Engineer: The target is a carboxymuconolactone decarboxylase-like domain-containing protein from Microbulbifer.

Target sequence: MMSSIPLVECPDSDEGVRVFAEIQDELGGIPSIFRVYAHHEGLLEANWEKFKAVMLHGCLSAQLKEAIGLAVSADNHCDYGIYHHSTSLQMLGVDTAEIMRIRTDPKHVHFSEKEHALFDLARNANSAPDDHRQHLIAEARKLGARDDELLEALGVMELVLGFNHLAEVLSLVPTRTPHQK

Starting minibinder: EYDPVQLFLDMVEEDFEGLGNISEARAEFVVDFIVSLIEQFAEKGEKYGLTEEDIEELMEAVEKFKESGDREEFAEELIELLREILERKRRR

Predicted structure:
């Protein structure tokens, strides 16, 4: 059975077509999540702008942000997110064993001390009790994380959780065409 | 820190356990992704400590699956093979 809401192939509006062209240019393909958003032009535009701000631009490396996305998706048991972020890491040239490690042994992922603290914060903050959240934030700051870096890491977690939940509700299937970036 | 073959085995066991609880389209994607990982492992097999025989056995399992389409058989064979490969690596 396909997704609960059909995927838009070609938007009906000029704005939808423009947004799809931009997504195609930036990602090398149009992910299923944006094809489902295309039924609602406002949600398509808003979510694409947020995706660009959080995942494509900013101060943290693409590798760190995709790793956060994979770990959050794995902890949330979201196949859509797992395979989207795994594919993105492959396209960034990340070793296959490291991609598996992010999923199955995240404690030993290979990042600098600061980046590992940001990864741990973003991965765990959603479900952690308040005192542990404060500890994770304090540890990242102690290792040199700035407020914009903290917010960007948490922004990845926030964006990915939202995409995970929608993808699970609608039974979305990831695109088979790898992203270029 | 775990052996890459152990990481692969853990991931495969989890992914195959989940297949009965998801849509057919999602199950197809999950299995296709596992096949692509086998192909990537085979391509860089020496890096992960795989012998040429290990690689041949993995690729034979893939080819058998491509011909039969039998996911349960593929899962059982792949998990058993990864366990055997891991045991052989540990014995040297």
């Amino acid at each position: 059975m396909m997704s609960s809401i059909p995927l838009v192939e070609c938007p009906d509006s000029d704005e939808g077509v423009r947004v799809f062209a931009e997504i195609q240019d930036e990602l090398g393909g149009i992910p299923s999540i944006f094809r489902v958003y295309a039924h609602h032009e406002g949600l398509l535009e808003a979510n694409w702008e947020k995706f660009k701000a959080v995942m494509l631009h900013g101060c943290l490396s693409a590798q760190l942000k995709e790793a956060i996305g994979l770990a959050v998706s794995a902890d949330n048991h979201c196949d859509y997110g797992i395979y989207h972020h795994s594919t993105s890491l492959q396209m960034l040239g990340v070793d296959t064993a490291e991609i598996m490690r992010i999923r199955t042994d995240p404690k030993h992922v290979h990042f600098s001390e600061k980046e590992h603290a940001l990864f741990d914060l973003a991965r765990n903050a959603n479900s952690a009790p308040d005192d542990h959240r404060q500890h994770l934030i304090a540890e990242a700051r102690k290792l040199g994380a700035r407020d914009d870096e903290l917010l960007e890491a948490l922004g990845v977690m926030e964006l990915v959780l939202g995409f995970n939940h929608l993808a699970e509700v609608l039974s979305l299937v990831p695109t088979r065409t790898p992203h270029q970036k | 820190e775990y052996d890459p073959v152990q990481l692969f085995l853990d991931m495969v066991e989890e992914d195959f356990e989940g297949l009965g609880n998801i849509s057919e389209a999602r199950a197809e994607f999950v299995v296709d992704f596992i096949v692509s990982l086998i192909e990537q492992f085979a391509e860089k097999g020496e890096k992960y400590g795989l012998t040429e025989e290990d690689i041949e056995e993995l690729m034979e399992a893939v080819e058998k699956f491509k011909e039969s389409g039998d996911r349960e058989e593929f899962a059982e064979e792949l998990i058993e093979l990864l366990r055997e490969i891991l045991e052989r690596k540990r014995r040297r």

All structures and effects here are computed predictions, with nothing measured in a lab.

What do the binder swaps F29H and L37V do?

Analyst: The predicted effect is negative, so the starting design remains the baseline. In binder helix 2, F29 rests against target Y83, V173, P174 and R176. The more polar histidine keeps Y83 and P174, hydrogen-bonding to the latter's backbone, but loses the others. V37 settles against target T96 and M100. Either swap could be responsible.

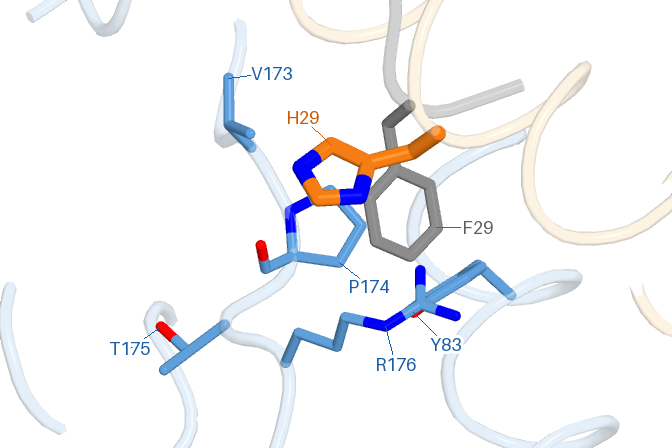
F29H beside target Y83, V173, P174 and R176, with the old side chain gray, the new one orange and target residues blue. Dashes in these pictures mark polar contacts in a single prediction; the text follows the consensus of the predictions, so the two can differ.

Engineer: What about Y2K?

Analyst: It is expected to help, and joins the baseline. In the binder's opening loop, both tyrosine and lysine lie against target D105. A positive side chain plausibly suits that acidic neighbor, although no salt bridge appears.

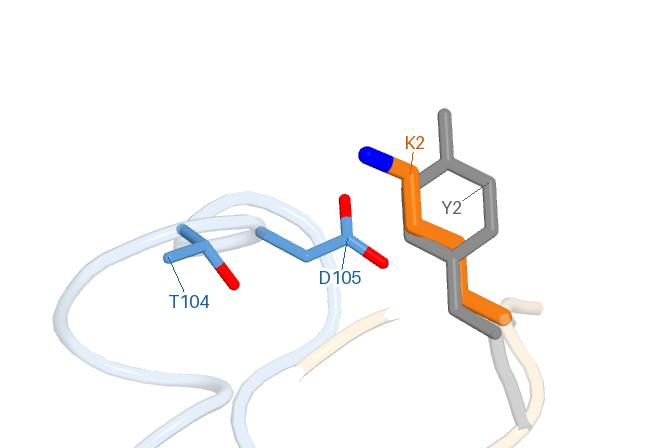
Y2K beside target T104 and D105.

Engineer: And G20P?

Analyst: The prediction is about the same, so the baseline keeps glycine. Neither residue makes lasting contact with the target from this helix 1 position.

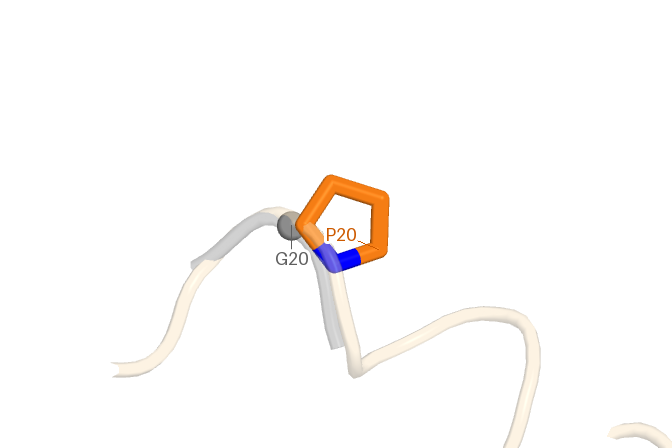
G20P, with no target residue near enough to draw.

Engineer: How do K2S and K44V fare?

Analyst: The modelled interaction gets weaker, and both are dropped. Serine only grazes target D105, while V44 in helix 2 loses lysine's faint contact with target D95. Each removes a positive charge near an aspartate, which may explain the decline.

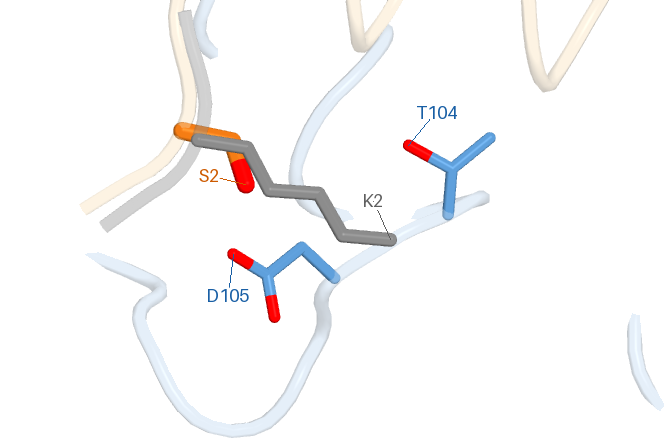
K2S near target T104 and D105.

Engineer: What happens with D15R and S23Y?

Analyst: The predicted effect is strongly negative, so the baseline stands. In helix 1, D15 forms a salt bridge with target R103. Arginine bridges to target D79 instead, but puts its positive charge against R103. Binder M11 also loses target M100, while Y23, in a loop, reaches target M1. Repulsion is a plausible cause, though the round doesn't isolate it.

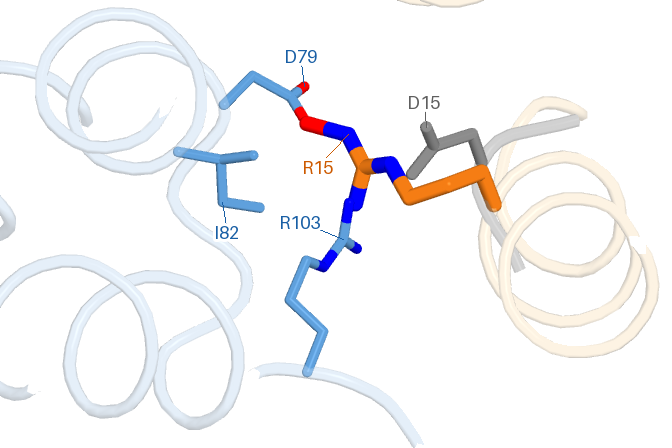
D15R among target D79, I82 and R103.

Engineer: And L7V with D32E?

Analyst: They are expected to hurt, and neither is kept. V7 in helix 1 retains target R101 and adds M100, but binder P4 and F41 lose their hydrophobic contacts. In helix 2, E32 loses aspartate's salt bridge to target R176 despite having the same charge, so length may matter there.

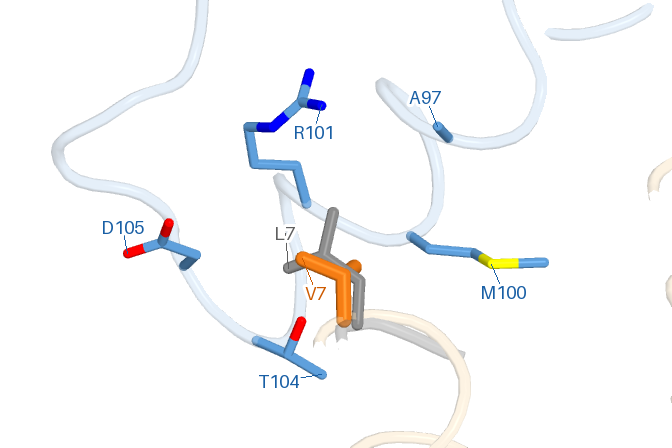
L7V near target A97, M100 and R101.

Engineer: What comes of A25R and R26W?

Analyst: The modelled interaction weakens, leaving the baseline in place. In helix 2, R26 forms a salt bridge with target E168 and hydrogen bonds to the target backbone at A167 and L172. Tryptophan trades these for contact with target D79, Y80, Y83, V173 and P174, while binder R25 leans on V173. The added surface may not repay the lost polar bonds, but both swaps could contribute.

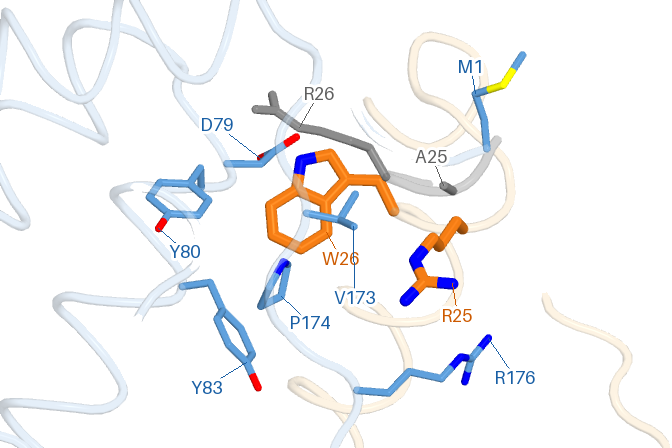
R26W and A25R with target D79, Y80, Y83, V173 and P174.

Engineer: How about E1R and Q40H?

Analyst: This round's predicted effect is negative, and both are discarded. At the binder's tip, arginine gains contact with target H108 but replaces a salt bridge to target R101 with like charges side by side. In helix 2, H40 touches target T96 without glutamine's hydrogen bonds to Q90 and T96. Either loss could matter.

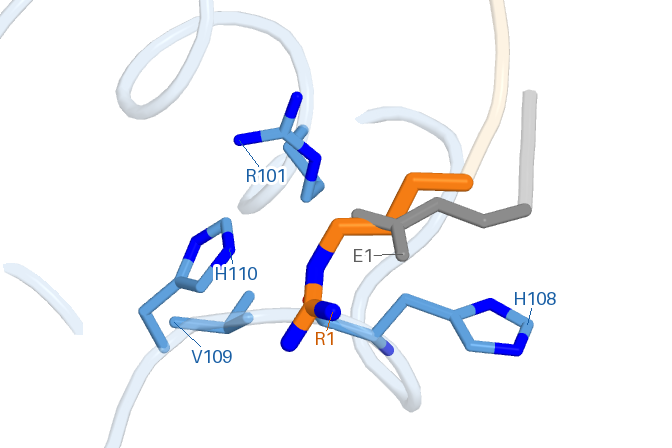
E1R beside target R101, H108 and H110.

Engineer: What does A25W do?

Analyst: The predicted effect is neutral, so alanine stays. Where alanine only brushes target V173, tryptophan spreads across M1, M2, S3, S171 and V173. Neighboring binder R26 loses its hydrogen bonds to the target backbone and gains a salt bridge to target D79. More contact brings no clear benefit here.

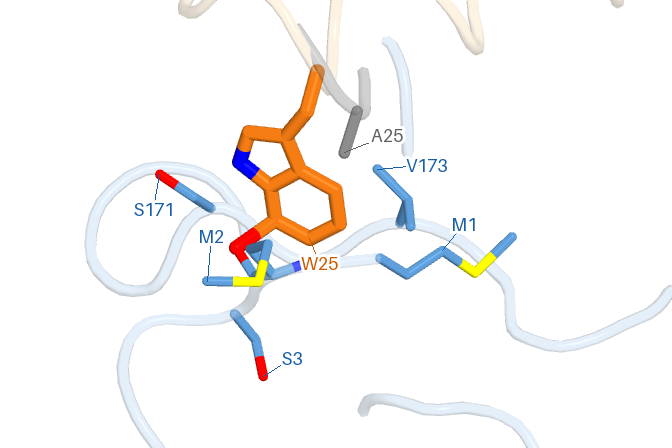
A25W with target M1, M2, S3, S171 and V173.

Engineer: And F29V with S36N?

Analyst: The modelled interaction gets stronger, and both enter the baseline. The smaller valine still meets target Y83 and P174, giving up V173. Further along helix 2, S36 has no stable partner, whereas the longer asparagine hydrogen-bonds to target Q90. Binder K2 also gains hydrogen bonds to target T104 and D105. Neither swap can take the credit alone.

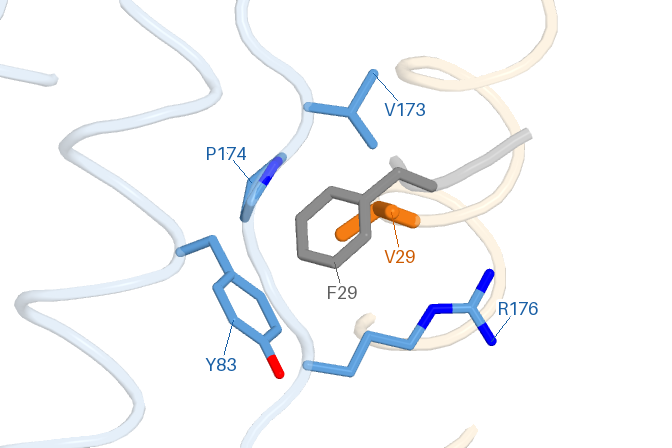
F29V beside target Y83, V173, P174 and R176.

Engineer: What about E28Y?

Analyst: Little change is expected, and the baseline holds. Both side chains merely skim target R176 from helix 2, suggesting a peripheral position.

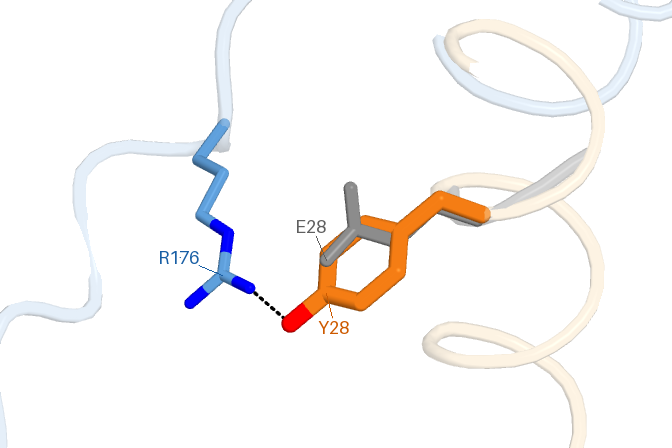
E28Y near target R176.

Engineer: How does E14D fare?

Analyst: The modelled interaction holds steady, so E14 remains. Either acid bridges from helix 1 to target R103, so this position seems to tolerate a shorter side chain.

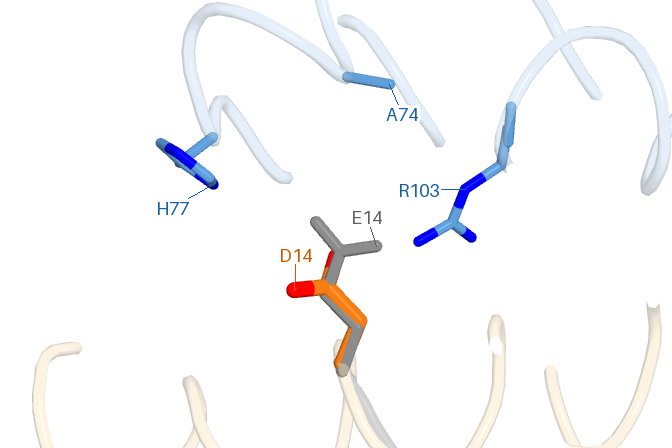
E14D with target A74, H77 and R103.

Engineer: And K2R with E28S?

Analyst: Together they are predicted to make little difference, and aren't adopted. Arginine keeps a hydrogen bond to the backbone of target T104 and forms a salt bridge with D105, while S28 loses a marginal contact with target R176. This fits with either positive residue serving at binder position 2.

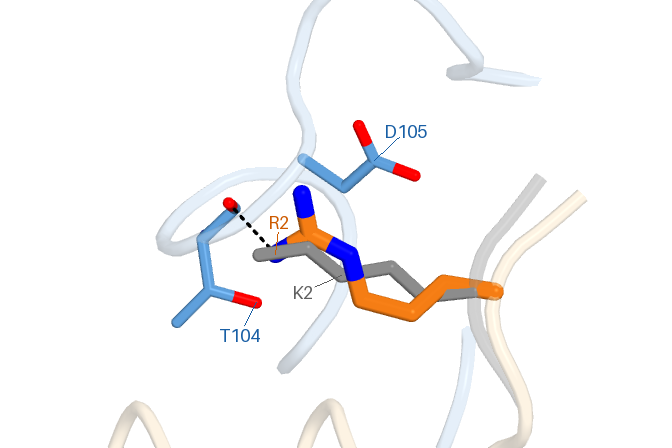
K2R beside target T104 and D105.

Engineer: What follows from L7E and R26I?

Analyst: The modelled interaction gets much weaker, and neither is retained. E7 gains a salt bridge to target R101, but loses A97 and sits near the similarly charged D105. I26 only rests against target D79, giving up arginine's salt bridges to D79 and E168 and its hydrogen bond to S171. Losing that network probably costs something, though its share can't be separated from L7E's.

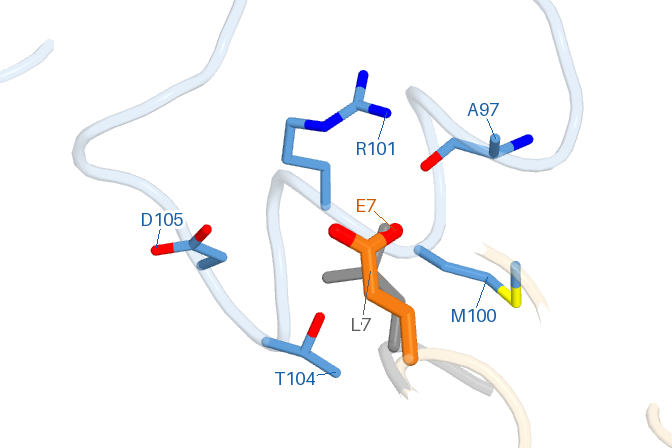
L7E among target A97, M100, R101 and D105.

Engineer: How about F33T and N36T?

Analyst: The pair is expected to hurt, so the baseline is unchanged. From helix 2, the F33 ring covers target Y83, S86, T87 and Q90, whereas threonine scarcely reaches Y83. T36 loses the hydrogen bond to target Q90. Both replacements may be too short for this target helix.

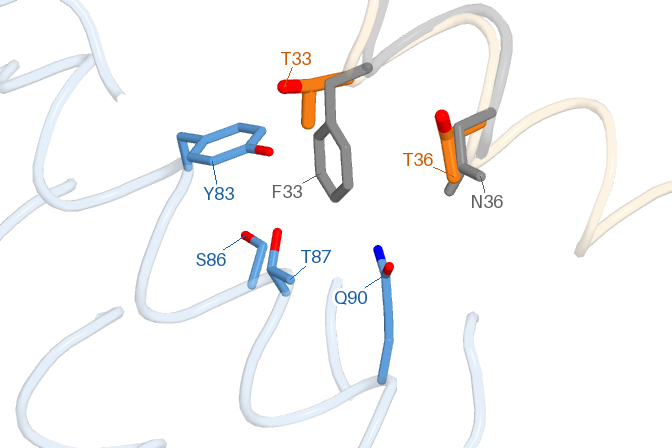
F33T and N36T with target Y83, S86, T87 and Q90.

Engineer: What does V29W do?

Analyst: Its predicted effect is negative, and valine stays. Tryptophan meets the same target residues, Y83 and P174, so local contacts don't explain the result. Elsewhere, binder R26 regains hydrogen bonds to the target backbone, while K2 loses its own to target T104 and D105. The extra bulk may shift how the binder sits.

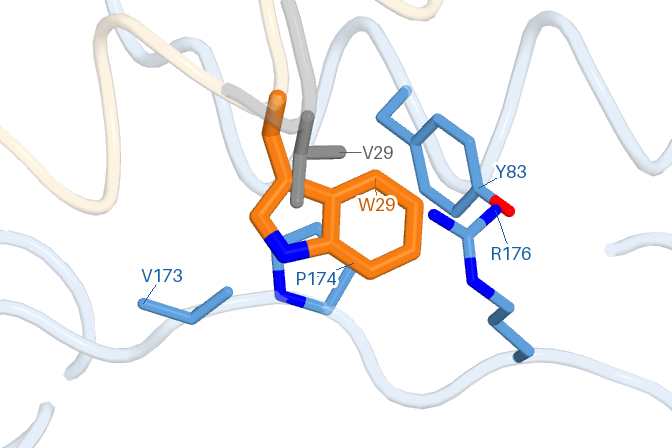
V29W beside target Y83, V173, P174 and R176.

Engineer: Which design ranks highest overall?

Analyst: The one carrying Y2K, F29V and S36N. Its modelled interaction is far stronger than the starting design's, and its interface is predicted with confidence.

Its sequence: EKDPVQLFLDMVEEDFEGLGNISEARAEVVVDFIVNLIEQFAEKGEKYGLTEEDIEELMEAVEKFKESGDREEFAEELIELLREILERKRRR

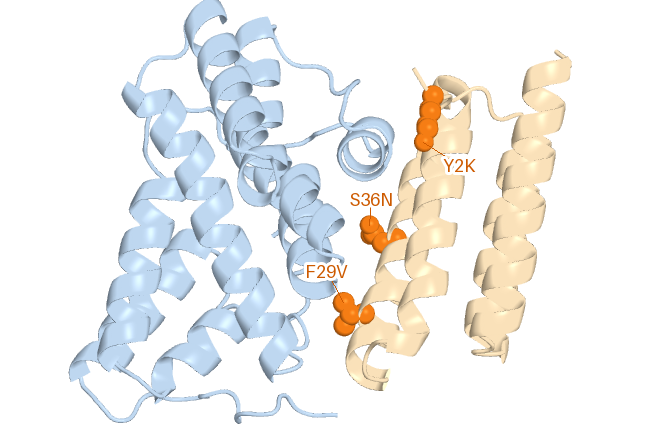
The final complex, with the target pale blue, the binder pale orange and side chains that differ from the start as orange spheres.

Engineer: What does this target want from a binder?

Analyst: The predictions favor matched charges: acidic binder residues at 1 for target R101, at 14 and 15 for R103, and aspartate at 32 for R176. They also favor lysine or arginine at binder position 2 beside target D105, and arginine at 26 for target D79 and E168.

Around target Y83 and Q90, they favor a compact valine at binder position 29, an aromatic ring at 33 and a hydrogen-bonding asparagine at 36. Binder P4, L7, F8, M11, F41 and Y48 provide largely hydrophobic cover for target A97 and M100, though of these only L7 is varied.

They disfavor tryptophan at binder position 29. With less certainty, because the swaps come in pairs, they also argue against reversing the charge at 1 or 15, putting an acid at 7, making 26 hydrophobic, or shortening 33 and 36.